Nanobody mutations against a DUF493 domain-containing protein

The starting design is a 116-residue nanobody with no reliably modelled position on its target, a DUF493 domain-containing protein from Deferribacter.

Target sequence: MNINIDEVIEFPTLYTFKIIGINTEIFKNKVILLFQNKKNKNLKFNLSKSNKYLSVTVEVEVINKDELFEIYKKIKNIQGVTYFL

Starting nanobody: EVQLVESGGGLVQAGGSLRLSCAASGSISKYINVGWYRQAPGKQRVVVASIILPEIINYSNSVKGRFTISRDNAKNTVYLQMNSLKPEDTAVYYCWLGRHRGNEYWGQGTQVTVSS

Computed backbone of the complex, before any changes:
């Protein structure tokens, strides 16, 4: 079942990623680095109640669908990531 | 706007299976993100599985290999097939739809109880 991304999203756009991983400096720094050069970014960090997990909400301008897929591919490969949206 | 109704929960013995369905009141084809979350008693709601940009399927480590998420845009339904269920899977399960900017919708939840 395929969604036509171009019918759903009009690029360029602000896009929100939610990335959950283990609460380590390695994970946190890799998320920061991934978005370091992105335009119009905003990062918000929240710890889980147990401090075991870090949730990062990133709002960033994405210029086209290829960039969107590239970002998701990079997120998936972050050491310590447990989930992302 | 869209309303989501989960079904298929219930009581099952450990090792058993359940299939959850999430019926939407309108078209889900415009929502690039669909997912399932769960909330165990006394715990925070946590993500279980999602489909992102139809080709990216994501599972929490605790359910990988046992749960399968799917979506059927023609039926406006999201599914969660749950196999090899464990007592720690006991929770209220919520479906979720998301768009890229701000809009998200949650179901009211369906109880899954796994007995030992």
């Amino acid at each position: 079942m395929n969604i036509n991304i171009d019918e759903v999203i009009e690029f360029p756009t602000l896009y929100t990623f939610k990335i959950i991983g283990i609460n380590t400096e390695i994970f946190k720094n890799k998320v920061i680095l991934l978005f370091q050069n992105k335009k119009n970014k905003n990062l918000k960090f929240n710890l889980s109640k147990s401090n075991k997990y870090l949730s990062v909400t990133v709002e960033v301008e994405v210029i086209n669908k290829d960039e969107l897929f590239e970002i998701y591919k990079k997120i998936k490969n972050i050491q310590g990531v447990t989930y992302f949206l | 706007e869209v309303q989501l109704v989960e079904s298929g929960g219930g009581l099952v013995q450990a090792g058993g299976s359940l299939r959850l369905s999430c019926a939407a009141s309108g078209s889900i084809s415009k929502y690039i993100n669909v997912g399932w979350y769960r909330q165990a008693p006394g715990k925070q709601r946590v993500v279980v599985a999602s489909i992102i940009l139809p080709e990216i399927i994501n599972y929490s480590n605790s359910v990988k290999g046992r749960f399968t998420i799917s979506r059927d845009n023609a039926k406006n339904t999201v599914y969660l097939q749950m196999n090899s269920l464990k007592p720690e899977d006991t929770a209220v399960y919520y479906c979720w739809l998301g768009r890229h900017r701000g809009n998200e919708y949650w179901g009211q939840g369906t109880q899954v109880t796994v007995s030992s």

All structures and binding outcomes here are computer predictions, not measurements. Each round mutates the baseline, the best design so far. Numbering is sequential along each chain, and residues belong to the nanobody unless marked as the target's.

1. Problem: If N33V+N58K were the only difference from the baseline, would predicted binding remain the same? Solution: No, it would decrease. Asn33 in CDR1 becomes nonpolar and Asn58 in CDR2 becomes positive, but neither design can be placed reliably enough for contacts to explain the result.

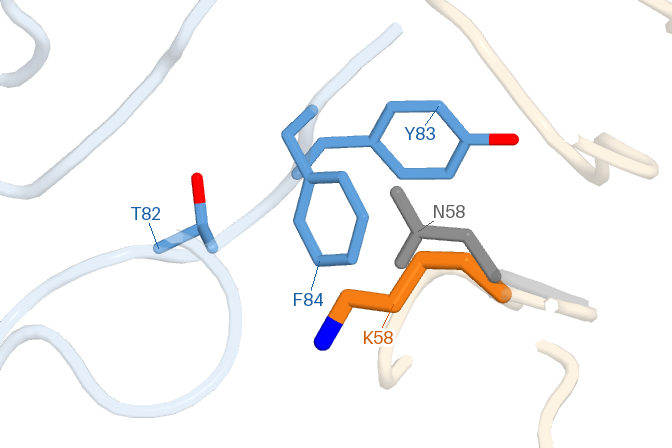
N58K is shown near target Thr82, Tyr83 and Phe84, with the old side chain gray, the new one orange and target residues blue. Each close-up shows one of several predicted models, with close polar atoms joined by dashes; a bond that most other predictions lack is treated as absent in the text.

2. Problem: Does S29T+P54G lose or gain predicted affinity relative to the baseline? Solution: It gains a great deal and becomes the baseline. The nanobody now has a defined position, with Thr29 in CDR1 grazing target Ile3 and Val8, and Gly54 in CDR2 grazing target Ile3. Such light contacts explain little. Replacing rigid proline may let CDR2 settle, but neither mutation is tested alone.

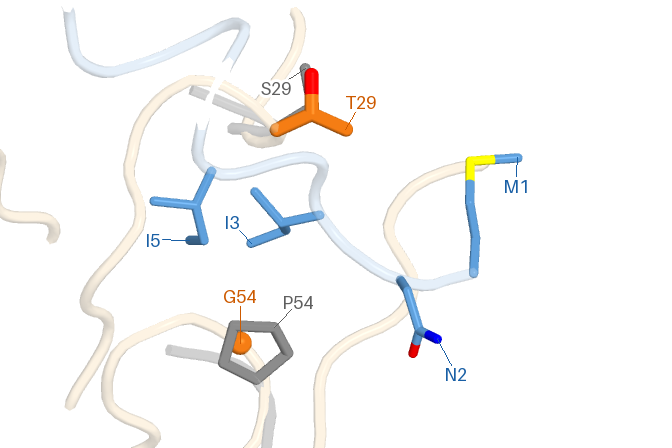
S29T+P54G is shown with target Met1, Asn2, Ile3 and Ile5.

3. Problem: Explain whether T29V+I32V gains or loses affinity compared with the baseline. Solution: It gains predicted affinity, and both mutations are carried forward. Val29 keeps threonine's light contacts. Val32, also in CDR1, still rests against target Ile9 and Val8 but gives up target Tyr15, and Ser50 loses a backbone hydrogen bond to target Tyr83. The contacts do not explain the gain, though removing a hydroxyl at 29 may suit its nonpolar neighbours.

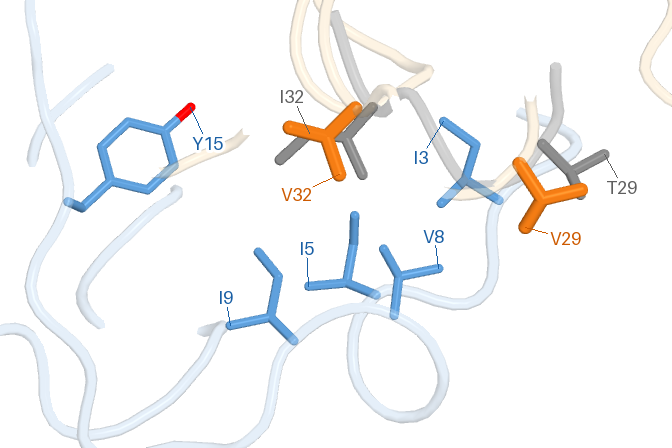
T29V+I32V is shown with target Ile3, Val8, Ile9 and Tyr15.

4. Problem: If Y31Q+L53P were made, would you call the result a stronger or weaker binder? Solution: Much weaker, by prediction. In the baseline, Tyr31 only brushes target Ile3, while Leu53 in CDR2 nestles among target Ile5, Tyr15, Leu68, Phe69 and Tyr72. The variant has no dependable placement. Proline plausibly fills this hydrophobic patch poorly and distorts the loop.

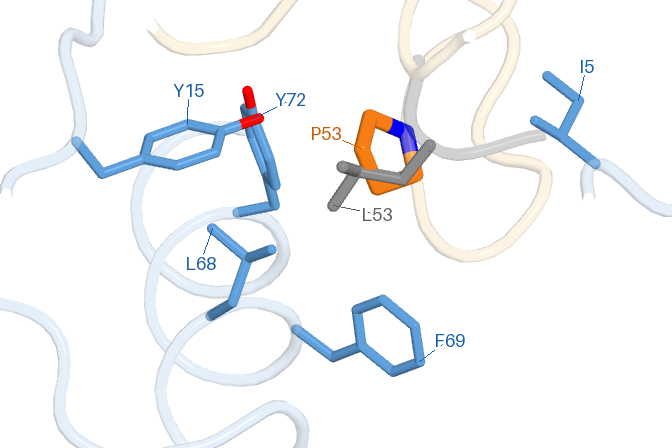
L53P is shown with target Ile5, Tyr15, Leu68, Phe69 and Tyr72.

5. Problem: Assuming G54I+I56M were built, would it beat the baseline at binding? Solution: Probably not; it is predicted to fall short. Ile54 presses on target Ile3, which Arg71 stops packing against. Met56 retains target Phe69 and Tyr72 but loses target Phe84, whose backbone also loses its hydrogen bond from Asn58. These losses may outweigh the added packing.

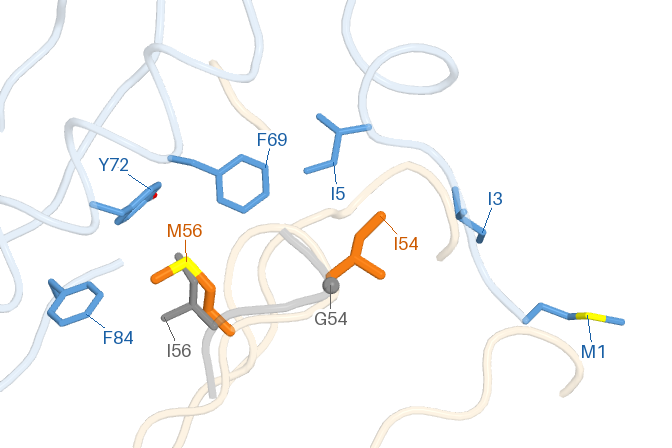
G54I+I56M is shown with target Ile3, Phe69, Tyr72 and Phe84.

6. Problem: If Y31V+G102T were the only difference from the baseline, would predicted binding stay the same? Solution: No, it would fall sharply. Val31 lacks tyrosine's faint contact with target Ile3, and Arg71 loses its packing there. In CDR3, Thr102 skims target Thr16 just as glycine does. These modest changes leave the size of the drop unexplained.

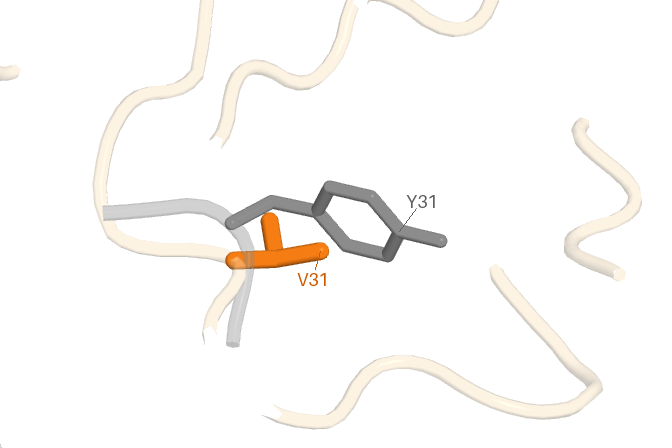
Y31V is shown with no target residue close enough to draw.

7. Problem: Can you tell whether V32L+R101L loses or gains affinity? Solution: It is predicted to lose heavily. Leu32 adds target Ile3 and Ile5 to its contacts, but Arg71 and Leu53 respectively lose them, suggesting crowding. In CDR3, Arg101 lies against target Leu14, makes a backbone hydrogen bond to target Thr16 and forms a salt bridge with target Glu59; Leu101 merely grazes target Thr13. Either mutation could be responsible.

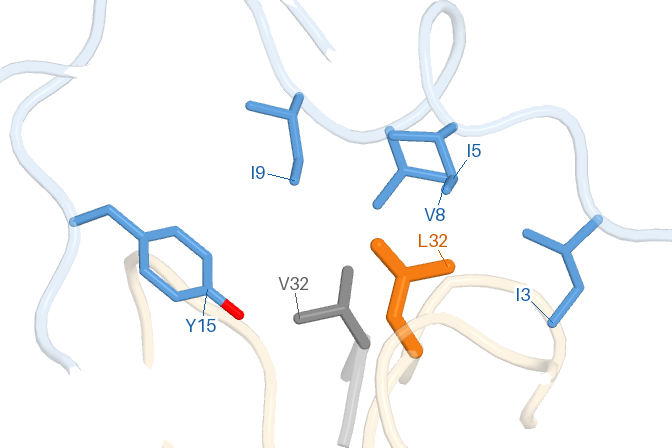
V32L is shown with target Ile3, Ile5, Val8 and Ile9.

8. Problem: Explain whether V29F+N33D gains or loses affinity compared with the baseline. Solution: It loses much of its predicted affinity. Phe29 reaches target Asn2 and Glu7, yet its contacts remain glancing. Asp33 loses asparagine's hydrogen bond to target Tyr15, while Val32 and Leu53 come away from target Ile9 and Tyr15 respectively. A charge may be poorly tolerated beside this hydrophobic patch.

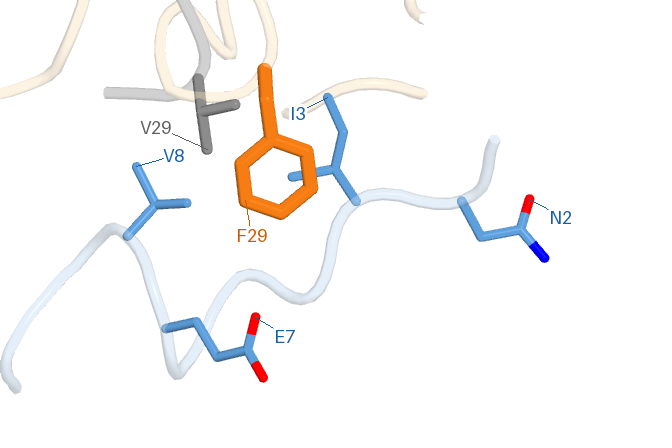
V29F is shown with target Asn2, Ile3, Glu7 and Val8.

9. Problem: Would G54L+E104R make a stronger or weaker binder? Solution: A far weaker one, as modelled. Leu54 adds packing against target Ile3 and Ile5, while Arg71 loses its own on target Ile3. In CDR3, the salt bridge from Glu104 to target Lys18 gives way to two neighbouring positive charges, whose repulsion probably contributes.

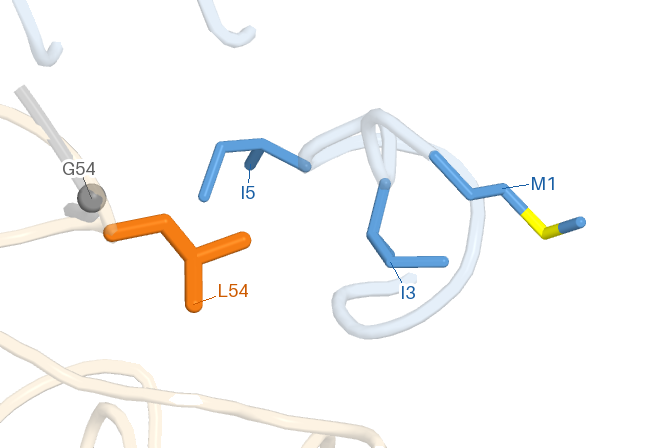
G54L is shown with target Met1, Ile3 and Ile5.

10. Problem: Assuming R101K+E104D were built, would it beat the baseline? Solution: Probably not; its computed binding is weaker. Both charges are conserved, yet the salt bridges to target Glu59 and Lys18 disappear. His100 gains a hydrogen bond to the backbone of target Leu14, but Asn33 and Leu53 lose their hold on target Tyr15. Side-chain length and shape seem to matter beyond charge.

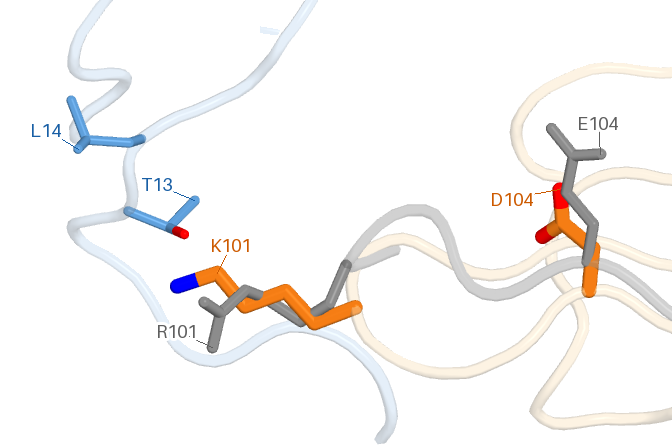
R101K+E104D is shown near target Thr13 and Leu14, with the old binder laid onto the new pose.

11. Problem: With V29I+G54L as the only difference, would predicted binding remain the same? Solution: No, it would decrease. Both larger side chains turn light touches into packing on target Ile3. However, Arg71 loses that contact, and Ile56 and Asn58 lose their packing and hydrogen bond, respectively, with target Phe84. As in round 5, bulk at 54 may shift CDR2.

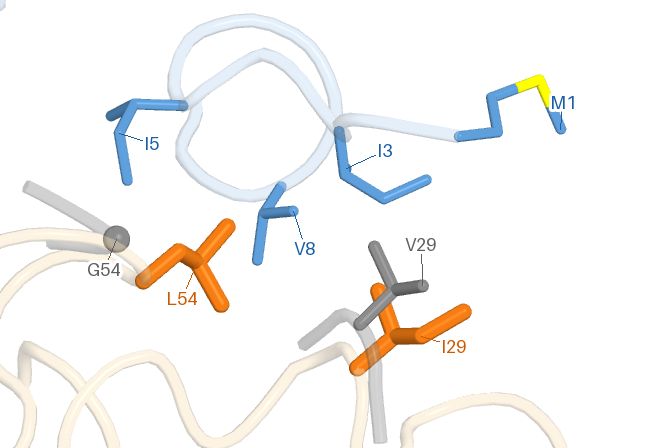
V29I+G54L is shown with target Met1, Ile3, Ile5 and Val8.

12. Problem: Does V29S+V32I lose or gain affinity relative to the baseline? Solution: The prediction is a large loss. Ser29 still brushes target Ile3 and Val8, Ile32 still sits against target Val8 and Ile9, and Ser50 regains its backbone hydrogen bond to target Tyr83. The contacts offer no explanation, but the result echoes round 3 in favoring the pair of valines.

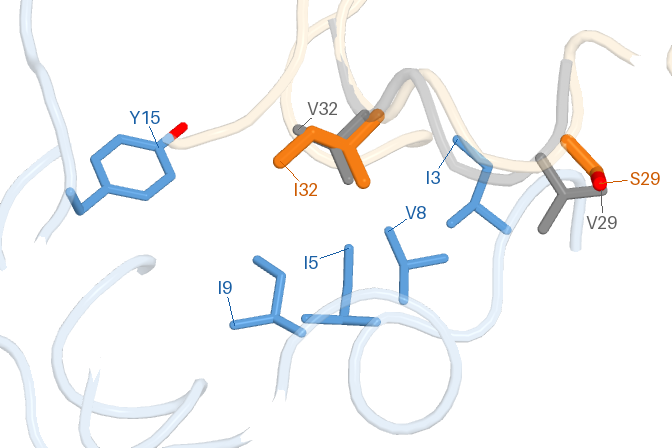
V29S+V32I is shown with target Ile3, Val8 and Ile9.

13. Problem: Explain whether V32W+R101N gains or loses affinity. Solution: Its modelled affinity drops steeply. Trp32 adds contact with target Tyr15, but Asn101 trades arginine's interactions for a slight touch on target Thr16. Hydrogen bonds from His100 to target Thr13 and from Asn58 to target Phe84 also vanish. The bulky ring may unsettle the interface, though its effect is not isolated.

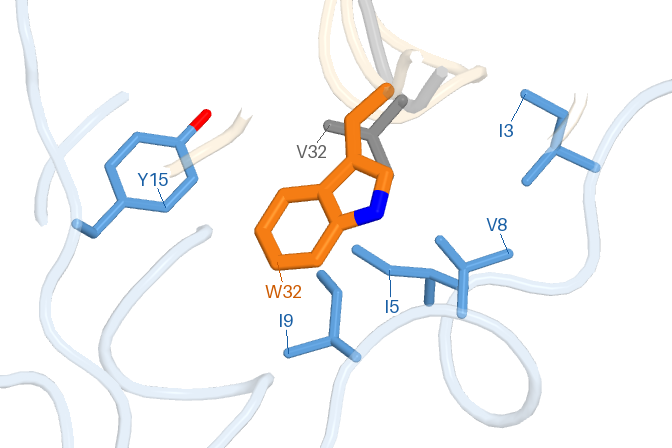
V32W is shown with target Val8, Ile9 and Tyr15.

14. Problem: If L53V+R101T were made, would the binder be stronger or weaker? Solution: Neither; predicted binding is comparable, and the baseline stays. Val53 keeps leucine's hydrophobic partners except target Tyr15. Thr101 keeps the backbone hydrogen bond to target Thr16 without the salt bridge. That bridge thus appears dispensable here, as do the hydrogen bonds lost from Asn33 to target Tyr15 and from Asn58 to target Phe84.

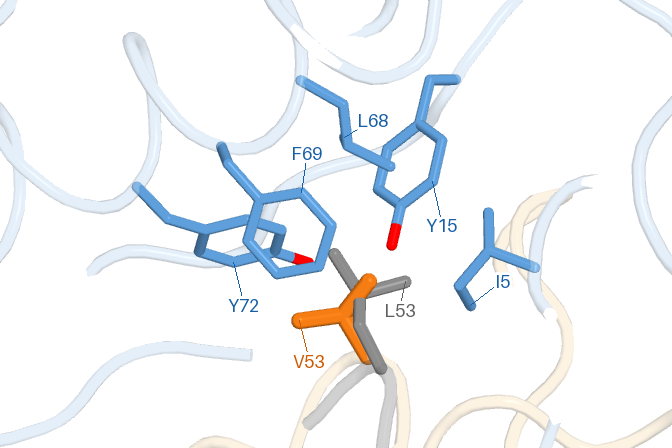
L53V is shown with target Ile5, Tyr15, Leu68, Phe69 and Tyr72.

15. Problem: Assuming S50T+L53D were built, would it outbind the baseline? Solution: Probably not; it is expected to fall far short. In the baseline, Ser50 hydrogen-bonds to target Tyr83 and Leu53 fills the hydrophobic patch, whereas the variant cannot be placed reliably. The cost of burying aspartate is a likely cause, although threonine's extra methyl group may contribute.

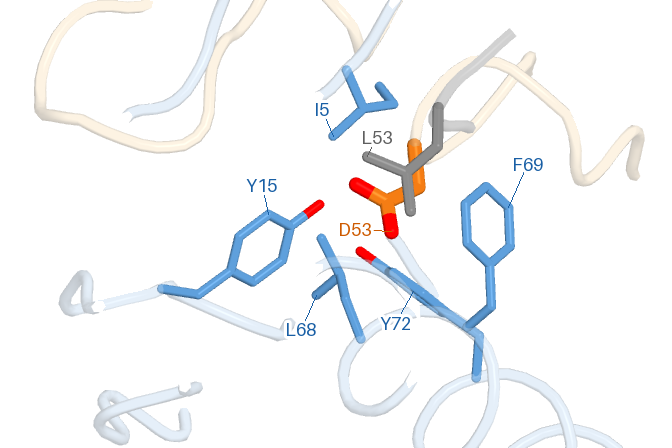
L53D is shown near target Ile5, Tyr15, Leu68, Phe69 and Tyr72, with the variant laid onto the earlier design's pose.

16. Problem: If K30Y+H100T were the only difference, would predicted binding remain the same? Solution: No, it would increase, making this the new baseline. Tyr30 in CDR1 leans on target Val8, which lysine only grazes. Thr100 in CDR3 gives up target Thr13 but retains packing on target Ile9 and Tyr15 and backbone pairing with target Thr16. Val32 gains target Ile5, and Ser50 and Asn58 gain backbone hydrogen bonds to target Tyr83. This suggests a closer overall fit, creditable only to the pair.

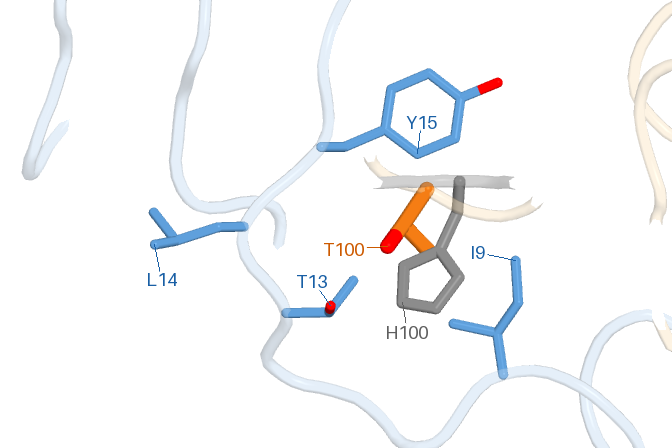
H100T is shown with target Ile9, Thr13, Leu14 and Tyr15.

17. Problem: Can you tell whether V29T+N58S loses or gains affinity? Solution: It suffers a large predicted loss. Thr29 keeps valine's faint contacts. Ser58 still lies against target Tyr83 and Phe84 but loses the hydrogen bonds to both. The shorter side chain may matter, as may the added polarity at 29.

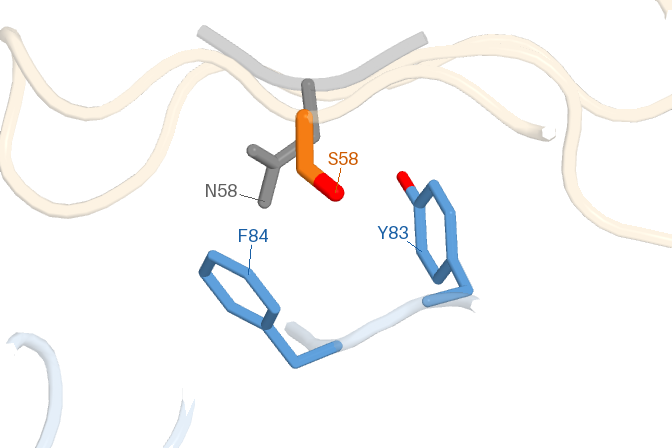
N58S is shown with target Tyr83 and Phe84.

The best design comes from round 16 and carries S29V+K30Y+I32V+P54G+H100T relative to the start. It has a confidently modelled interface and far better predicted binding.

Final nanobody: EVQLVESGGGLVQAGGSLRLSCAASGSIVYYVNVGWYRQAPGKQRVVVASIILGEIINYSNSVKGRFTISRDNAKNTVYLQMNSLKPEDTAVYYCWLGRTRGNEYWGQGTQVTVSS

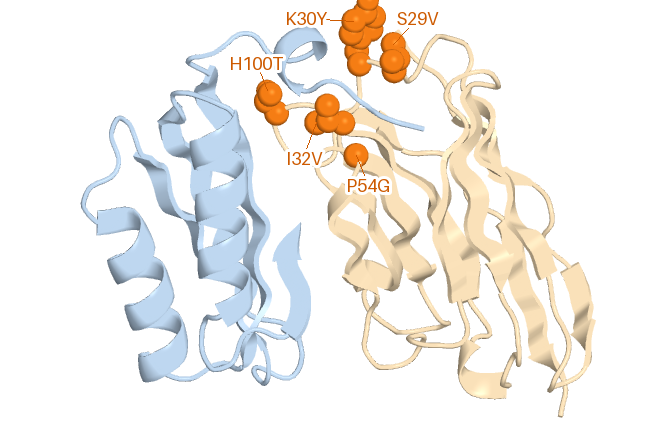
The final complex is shown with the target pale blue, the binder pale orange and side chains that differ from the start as orange spheres.

Against this target, the predictions favor well-fitted hydrophobic packing. Position 53 suits an aliphatic side chain, leucine or possibly valine, against target Ile5, Leu68, Phe69 and Tyr72. Ile52 and Ile56 extend this surface to target Phe84, while Trp96 and framework Tyr37 and Val47, all left unmutated, cover target Leu85. Near the target's N-terminus, the preferred combination is valine at 29 and 32, tyrosine at 30 and glycine at 54.

The favored polar contacts join Ser50 and Asn58 to target Tyr83, Asn58 to target Phe84, Asn33 to target Tyr15, and the backbone of Thr100 to target Thr16. Arg101 pairs with target Glu59, though threonine is tolerated alongside Val53, and glutamate fares best among the residues tried at 104.

The predictions disfavor proline or aspartate at 53, bulk at 32 or 54, aspartate at 33, and a positive charge near target Lys18. Added contacts often come at the expense of others. Because every round pairs two mutations, each of these single-position preferences remains an inference.